Biochemist: The target is a transcriptional regulator from the Burkholderia cepacia complex, possibly just one domain: MGKGIRSEQEQLDQMCTAEMDRELAELPQQELLRLAMKELNLTREGIAARIHAPLRSLNKWLLPANSADFRPMPDLGKAFVRDIIQWNRKS

The starting nanobody, numbered sequentially along its chain, is: QVQLQESGGGLVQAGGSLRLSCAASGTTFSFPLMGWYRQAPGKEREFVATIFRGGTKYYADSVKGRFTISRDNAKNTVYLQMNSLKPEDTAVYYCAVRRLSDPKQFYWGQGTQVTVSS

The two are predicted to dock like this:
């Protein structure tokens, strides 16, 4: 069995990917949106357009959870943003 | 820019102990993976231990039971407690991290020398 450092590194990479997907799924919506904007190099307007959301809604989703104007993002919207990030990471 | 500050290396007698530390900075995103690799003269760099932000740990077989990895998430610092050291543990030990915003990229420390004498 010719398993070397490269093979162990491949197993670590698979485990790291699984852990990062789990962390991505657990991110608060504000962090998820900021991460998407950073990784895709998009403005607020850009990410709103990418996910087909009104900018007004996107701005409320970015507010702190204790803000009076905070609005929870729909679960399907969060899933879509996660998919966009994961797709971008595969390119 | 991610910056890593390693410390704790040195010379120790066989059977002794050392504790390595590595503080990571330079980003607002978390470090999902922090860990340690080592490279002995004339050999390829090899995995030692890794710890995920949630606390899951993995060790190379050669160090299980002797080395303990831990992290302080508030300080973005990873530690390696090395007990029952052997001459074959002699190597340059490198801190390695990955951050959430570019998860395929390893960031490496400068390395710290650990020398275990007979």
């Amino acid at each position: 069995m010719g398993k070397g450092i490269r093979s162990e590194q491949e197993q670590l990479d698979q485990m790291c990917t699984a852990e990062m997907d789990r962390e991505l799924a657990e991110l608060p919506q504000q962090e998820l949106l900021r991460l998407a904007m950073k990784e895709l190099n998009l403005t607020r307007e850009g990410i709103a357009a990418r996910i087909h959301a009104p900018l007004r809604s996107l701005n409320k989703w970015l507010l702190p959870a204790n803000s009076a104007d905070f609005r929870p993002m729909p679960d399907l919207g969060k899933a879509f943003v996660r998919d966009i990030i994961q797709w971008n990471r595969k390119s | 820019q991610v910056q890593l500050q390693e410390s704790g290396g040195g010379l120790v007698q066989a059977g002794g102990s050392l504790r390595l530390s590595c503080a990571a900075s330079g980003t607002t995103f978390s470090f999902p993976l922090m860990g340690w690799y080592r490279q002995a003269p004339g050999k390829e760099r090899e995995f030692v231990a890794t710890i995920f932000r949630g606390g899951t740990k993995y060790y190379a077989d050669s160090v299980k039971g002797r080395f303990t990895i831990s992290r302080d998430n508030a300080k973005n610092t990873v530690y390696l407690q090395m007990n029952s050291l052997k001459p074959e543990d002699t190597a340059v030990y490198y801190c390695a991290v990955r951050r959430l915003s570019d998860p395929k990229q390893f960031y490496w420390g400068q390395g710290t020398q650990v020398t275990v004498s007979s």

Structural biologist: Every structure and outcome here is a model's prediction, not a laboratory measurement.

Biochemist: What does T50V+Y58D do in the binder's CDR2?

Structural biologist: The starting design has no reliable pose, so neither old residue has known partners. Predicted binding is essentially unchanged, and the variant is equally hard to place. The start remains the working design.

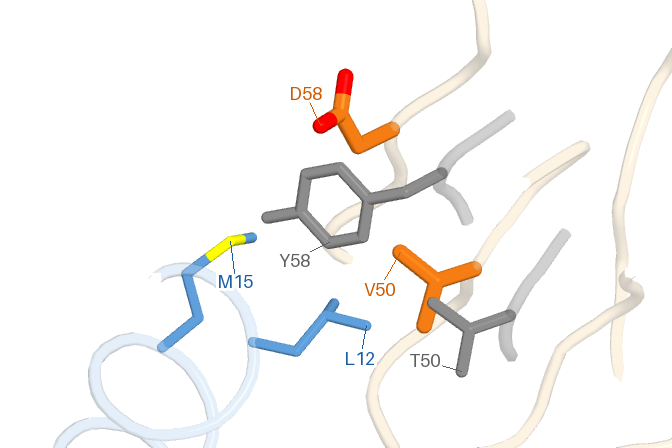
T50V+Y58D near target L12 and M15, with old side chains gray, new ones orange and target residues blue. These views use one predicted model apiece and draw its polar contacts as dashes; a bond that most other predictions lack is treated as absent in the text.

Biochemist: And L100N+F106S, in CDR3?

Structural biologist: The old contacts are unknown, as they are throughout the starting design. This variant is inferior by the score. Two hydrophobic side chains become polar, but without a pose I cannot tie that to the result.

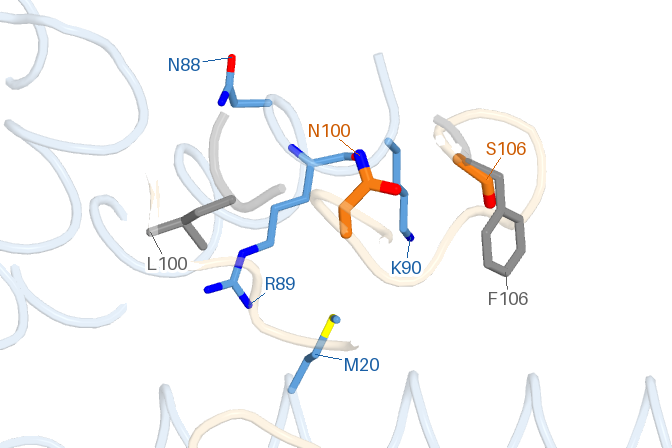
L100N+F106S with target M20, N88 and R89.

Biochemist: What about F52Y+R53E in CDR2 with R98A+F106Y in CDR3?

Structural biologist: Predicted binding is weaker. Two positive charges go and a negative one arrives, though the uncertain placement leaves the cause open.

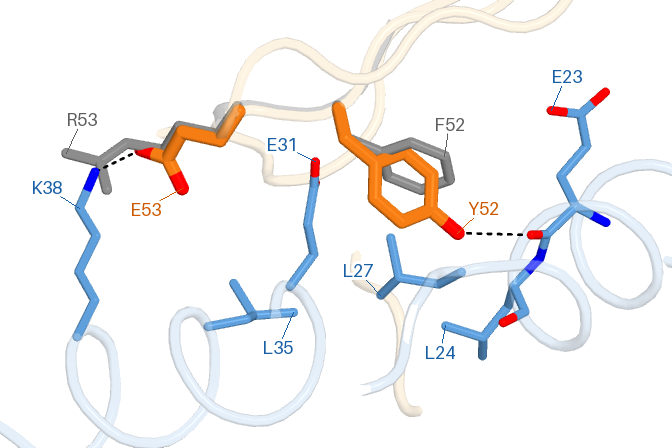
F52Y+R53E with target E23, L35 and K38.

Biochemist: T56I+L100R adds a hydrophobic group to CDR2 and a charge to CDR3.

Structural biologist: That is expected to hurt, and there is still no dependable interface to explain why.

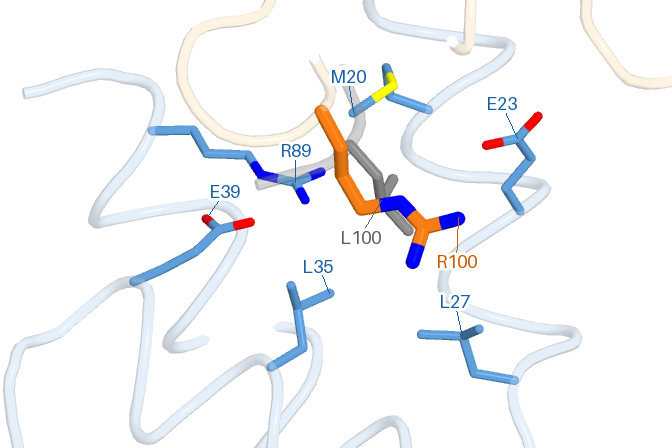
L100R with target M20, L35 and E39.

Biochemist: How does P32K+T56H+S101I+F106E fare, spanning all three loops?

Structural biologist: It is less likely to bind, by the model. Replacing proline could loosen CDR1, but that is speculation with four edits and no settled pose.

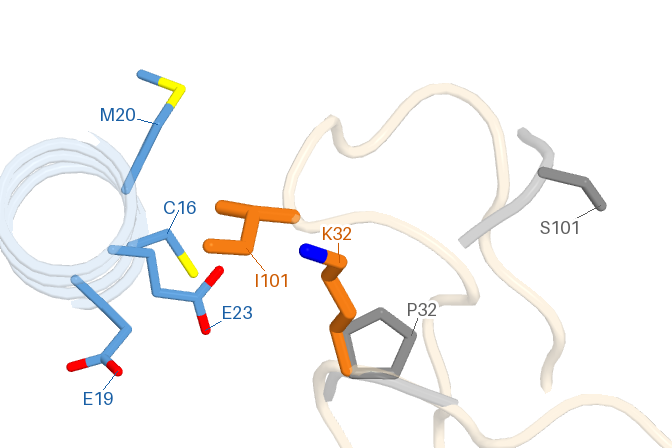
S101I+P32K with target C16, E19 and M20.

Biochemist: And P32L+R98H, in CDR1 and CDR3?

Structural biologist: We would expect a weaker binder. It gives up the proline ring and most of a positive charge, and its position on the target stays unresolved.

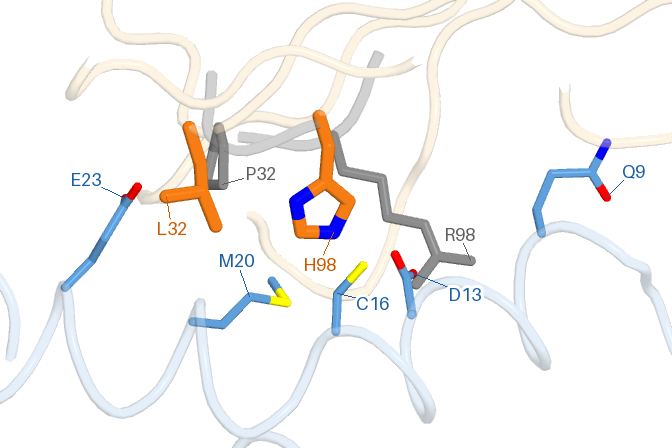
R98H+P32L with target D13, C16 and M20.

Biochemist: F29Y+L33F+F52Q+Y58G enlarges two CDR1 side chains and removes two rings from CDR2.

Structural biologist: By the score it is inferior, again with no trustworthy contacts to interpret. We still have the starting sequence.

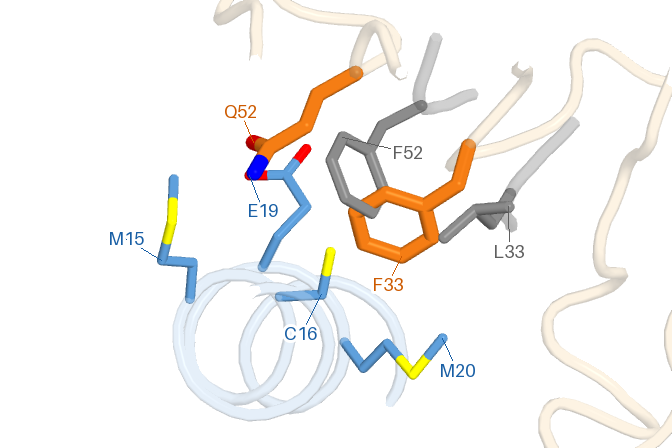
F52Q+L33F with target M15, C16 and E19.

Biochemist: What happens with F52L+Y58L in CDR2 and S101G+F106Y in CDR3?

Structural biologist: The old residues again lack assignable partners. Predicted binding is far stronger, a defined pose emerges, and this becomes the working design. Binder L52 rests against target M15 and E19, and binder L58 against target Q11, L12 and M15. The G101 backbone hydrogen-bonds to target E39, and Y106 to target Q9.

Leucines plausibly fit this hydrophobic stretch of helix better than aromatic rings, while tyrosine supplies a hydroxyl that phenylalanine lacks. No single edit can take the credit, and F106Y also appeared in an unsuccessful combination.

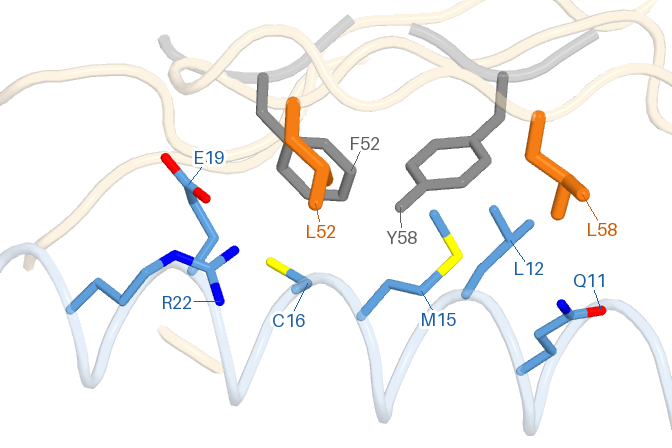
F52L+Y58L with target Q11, L12, M15 and E19.

Biochemist: What does P32S+L33S+T56S+P103I replace?

Structural biologist: In CDR1, P32 lies against target E19 and M20, and L33 against target C16. CDR2's T56 grazes target M15, and CDR3's P103 meets target M20, E39 and R89. The variant is far less likely to bind, by the model, and loses its defined pose. Serines probably cover this surface poorly, and removing both prolines may relax the loops.

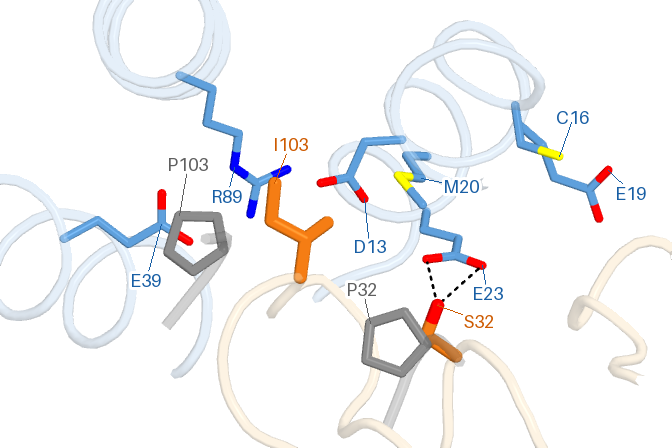
P103I+P32S with target E19, M20, E39 and R89.

Biochemist: And K57T+D102Q?

Structural biologist: K57 in CDR2 has no persistent partner, and D102 in CDR3 only brushes target K38. The pair is expected to hurt considerably. Neither new residue holds a contact. Losing a negative charge near that lysine might matter, but the contacts do not explain so large a drop.

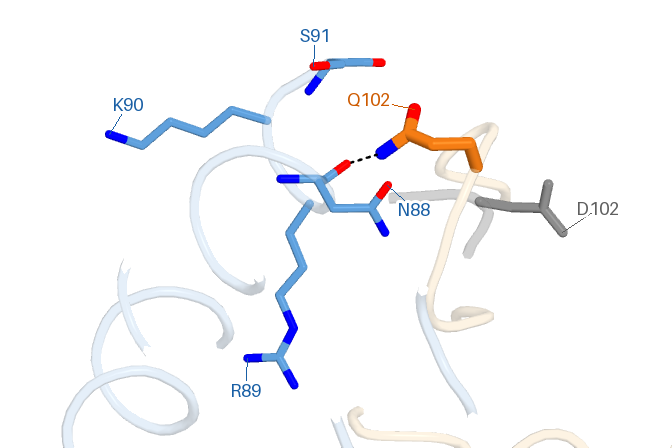
D102Q with target N88, R89 and K90.

Biochemist: What about L100T+P103S in CDR3?

Structural biologist: L100 sits against target M20 and L35, and P103 shares that methionine while reaching target E39 and R89. Predicted binding is much weaker. T100 only skims target M20 and E39, and S103 hydrogen-bonds to the backbone of target R89. CDR1 trades its contacts with target L35, E23 and E19 for new ones to K38 and E39. The added hydrogen bonds apparently cannot replace hydrophobic cover around M20.

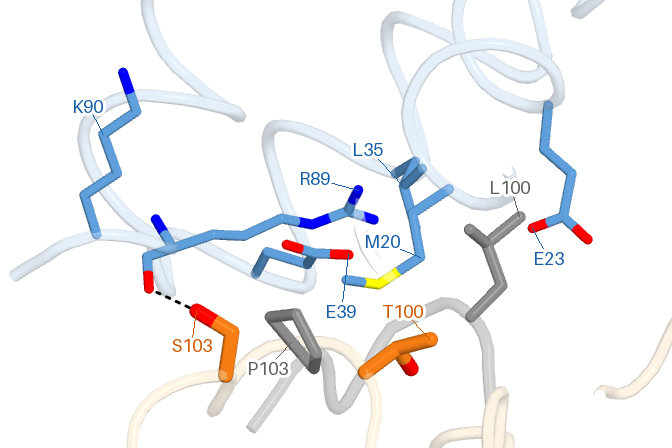
P103S+L100T with target M20, L35 and R89.

Biochemist: How about F29I+L52I+L58F+D102S?

Structural biologist: Binder F29 contacts target L35 and K38, the two leucines flank target M15, and D102 has its marginal contact with target K38. The result is far inferior by the score, with no credible pose. The first three positions stay hydrophobic, so shape may matter, although D102S could also be responsible.

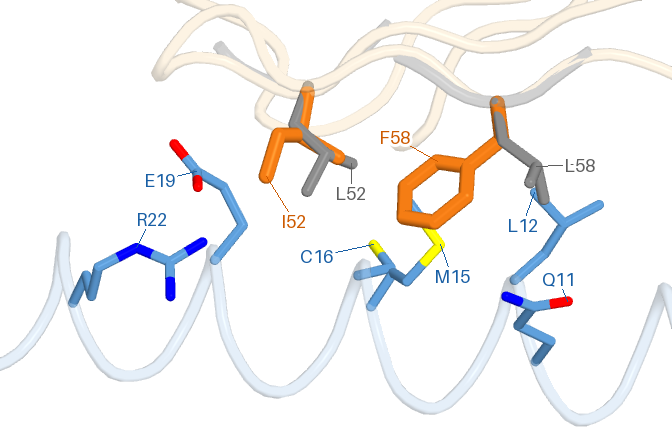
L52I+L58F with target L12, M15 and E19.

Biochemist: What do we have with S30T+R53Y?

Structural biologist: Both old residues hold target E23: S30 by a hydrogen bond from CDR1, and R53 by a salt bridge from CDR2, while also lying against target E19. I would expect a much weaker binder. The pose shifts, with T30 bonding to target K38 and Y53 meeting target M20 and hydrogen-bonding to R89. Binder F29 leaves its patch. This suggests that the E23 contacts help position the nanobody.

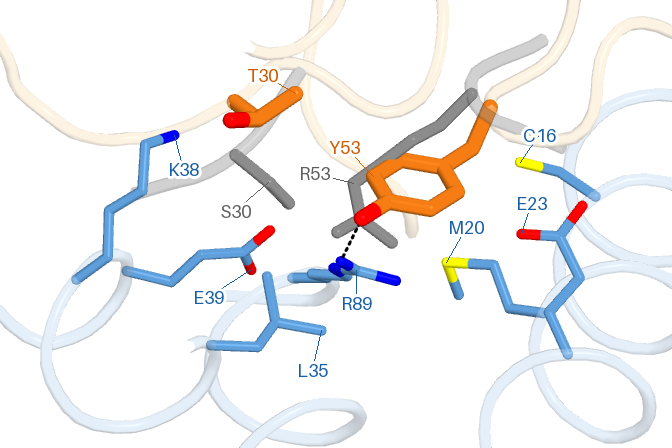
R53Y+S30T with target M20, E23, K38 and R89.

Biochemist: And S30G+Y106L?

Structural biologist: These replace the hydroxyls bonded to target E23 and Q9, respectively. Predicted binding is weaker by a wide margin. Neither replacement keeps a partner; binder F29 also loses target K38, and binder R53 loses target E19. The missing hydrogen bonds are a likely cause, though their shares cannot be separated.

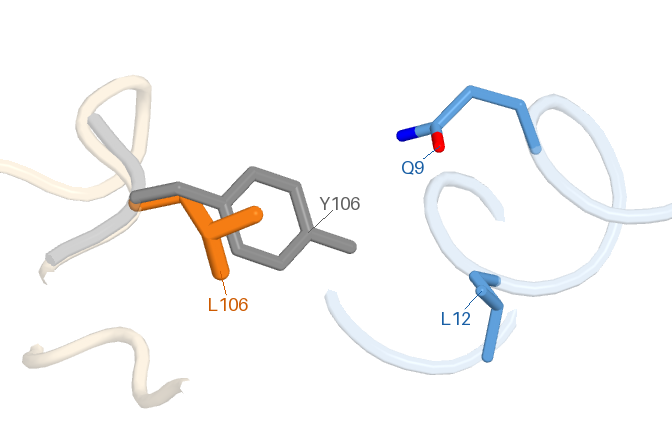
Y106L with target Q9 and L12.

Biochemist: What does L52W+R53K do in CDR2?

Structural biologist: L52 fits against target M15 and E19, beside R53 and its salt bridge to target E23. The model finds binding much less likely and cannot place the variant reliably. Tryptophan may be too bulky, and lysine keeps the charge without arginine's broad hydrogen-bonding group.

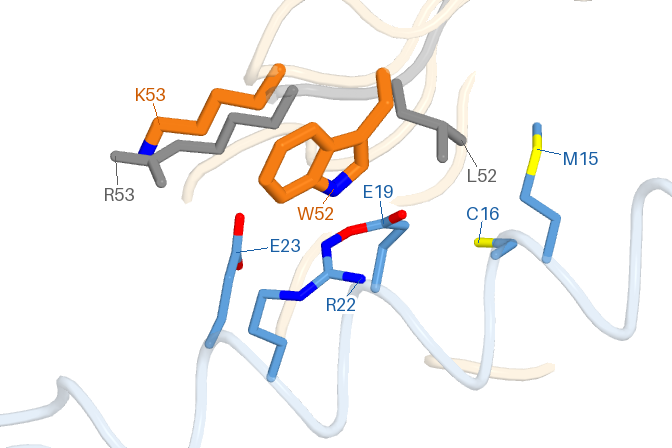
L52W+R53K with target M15, E19 and E23.

Biochemist: And K57T+R99A?

Structural biologist: K57 has no lasting contact, while R99 in CDR3 puts a positive charge near target K38. This is expected to help, and it becomes the working design. T57 still has no partner, and A99 lightly touches target M20. Relief of charge repulsion is the likely reason, and it comes despite losing the contact from binder R53 to target E19 and the bond from binder G101 to target E39. K57T also accompanied D102Q, which points toward the partner edits in both cases without isolating either.

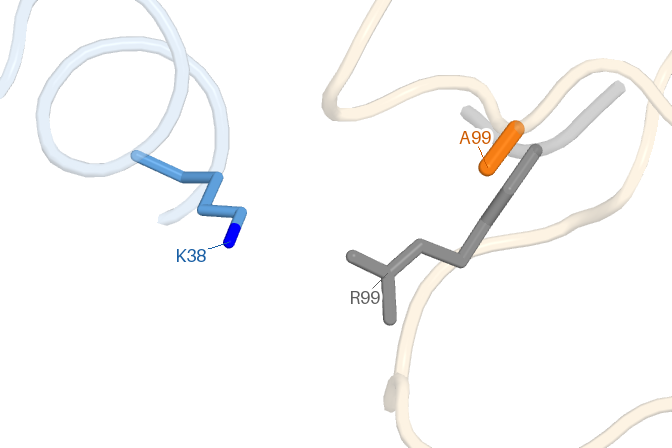
R99A with target K38.

Biochemist: Which design is best overall?

Structural biologist: This one, carrying F52L+K57T+Y58L+R99A+S101G+F106Y. It has a confidently modelled interface and far stronger predicted binding than the start: QVQLQESGGGLVQAGGSLRLSCAASGTTFSFPLMGWYRQAPGKEREFVATILRGGTTLYADSVKGRFTISRDNAKNTVYLQMNSLKPEDTAVYYCAVRALGDPKQYYWGQGTQVTVSS

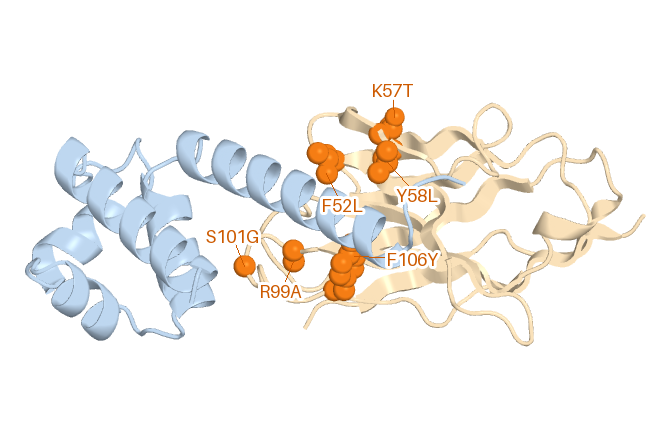
The final complex, target pale blue and binder pale orange, with side chains that differ from the start as orange spheres.

Biochemist: So what does this target want from a binder?

Structural biologist: The predictions favor hydrophobic cover along its helices. Binder L52 and L58, with F47 and T50, cover the target's L12 and M15 region, and L33 meets target C16. Binder P32, L100 and P103 surround target M20, while F29 and L100 cover target L35.

Polar partners complete the interface. Binder Y37 and Y106 hydrogen-bond to target Q9, R98 forms a salt bridge with target D13, and S30 and R53 hold target E23. The G54 backbone bonds to target E19, and binder K104 reaches target R89 and the S91 backbone.

Because the edits came in groups, the cautions are inferences. The predictions favor keeping D102 and avoiding aromatic bulk at binder positions 52 and 58, small polar replacements around target M20, loss of the partners for target Q9 and E23, and a positive charge at binder position 99 beside target K38.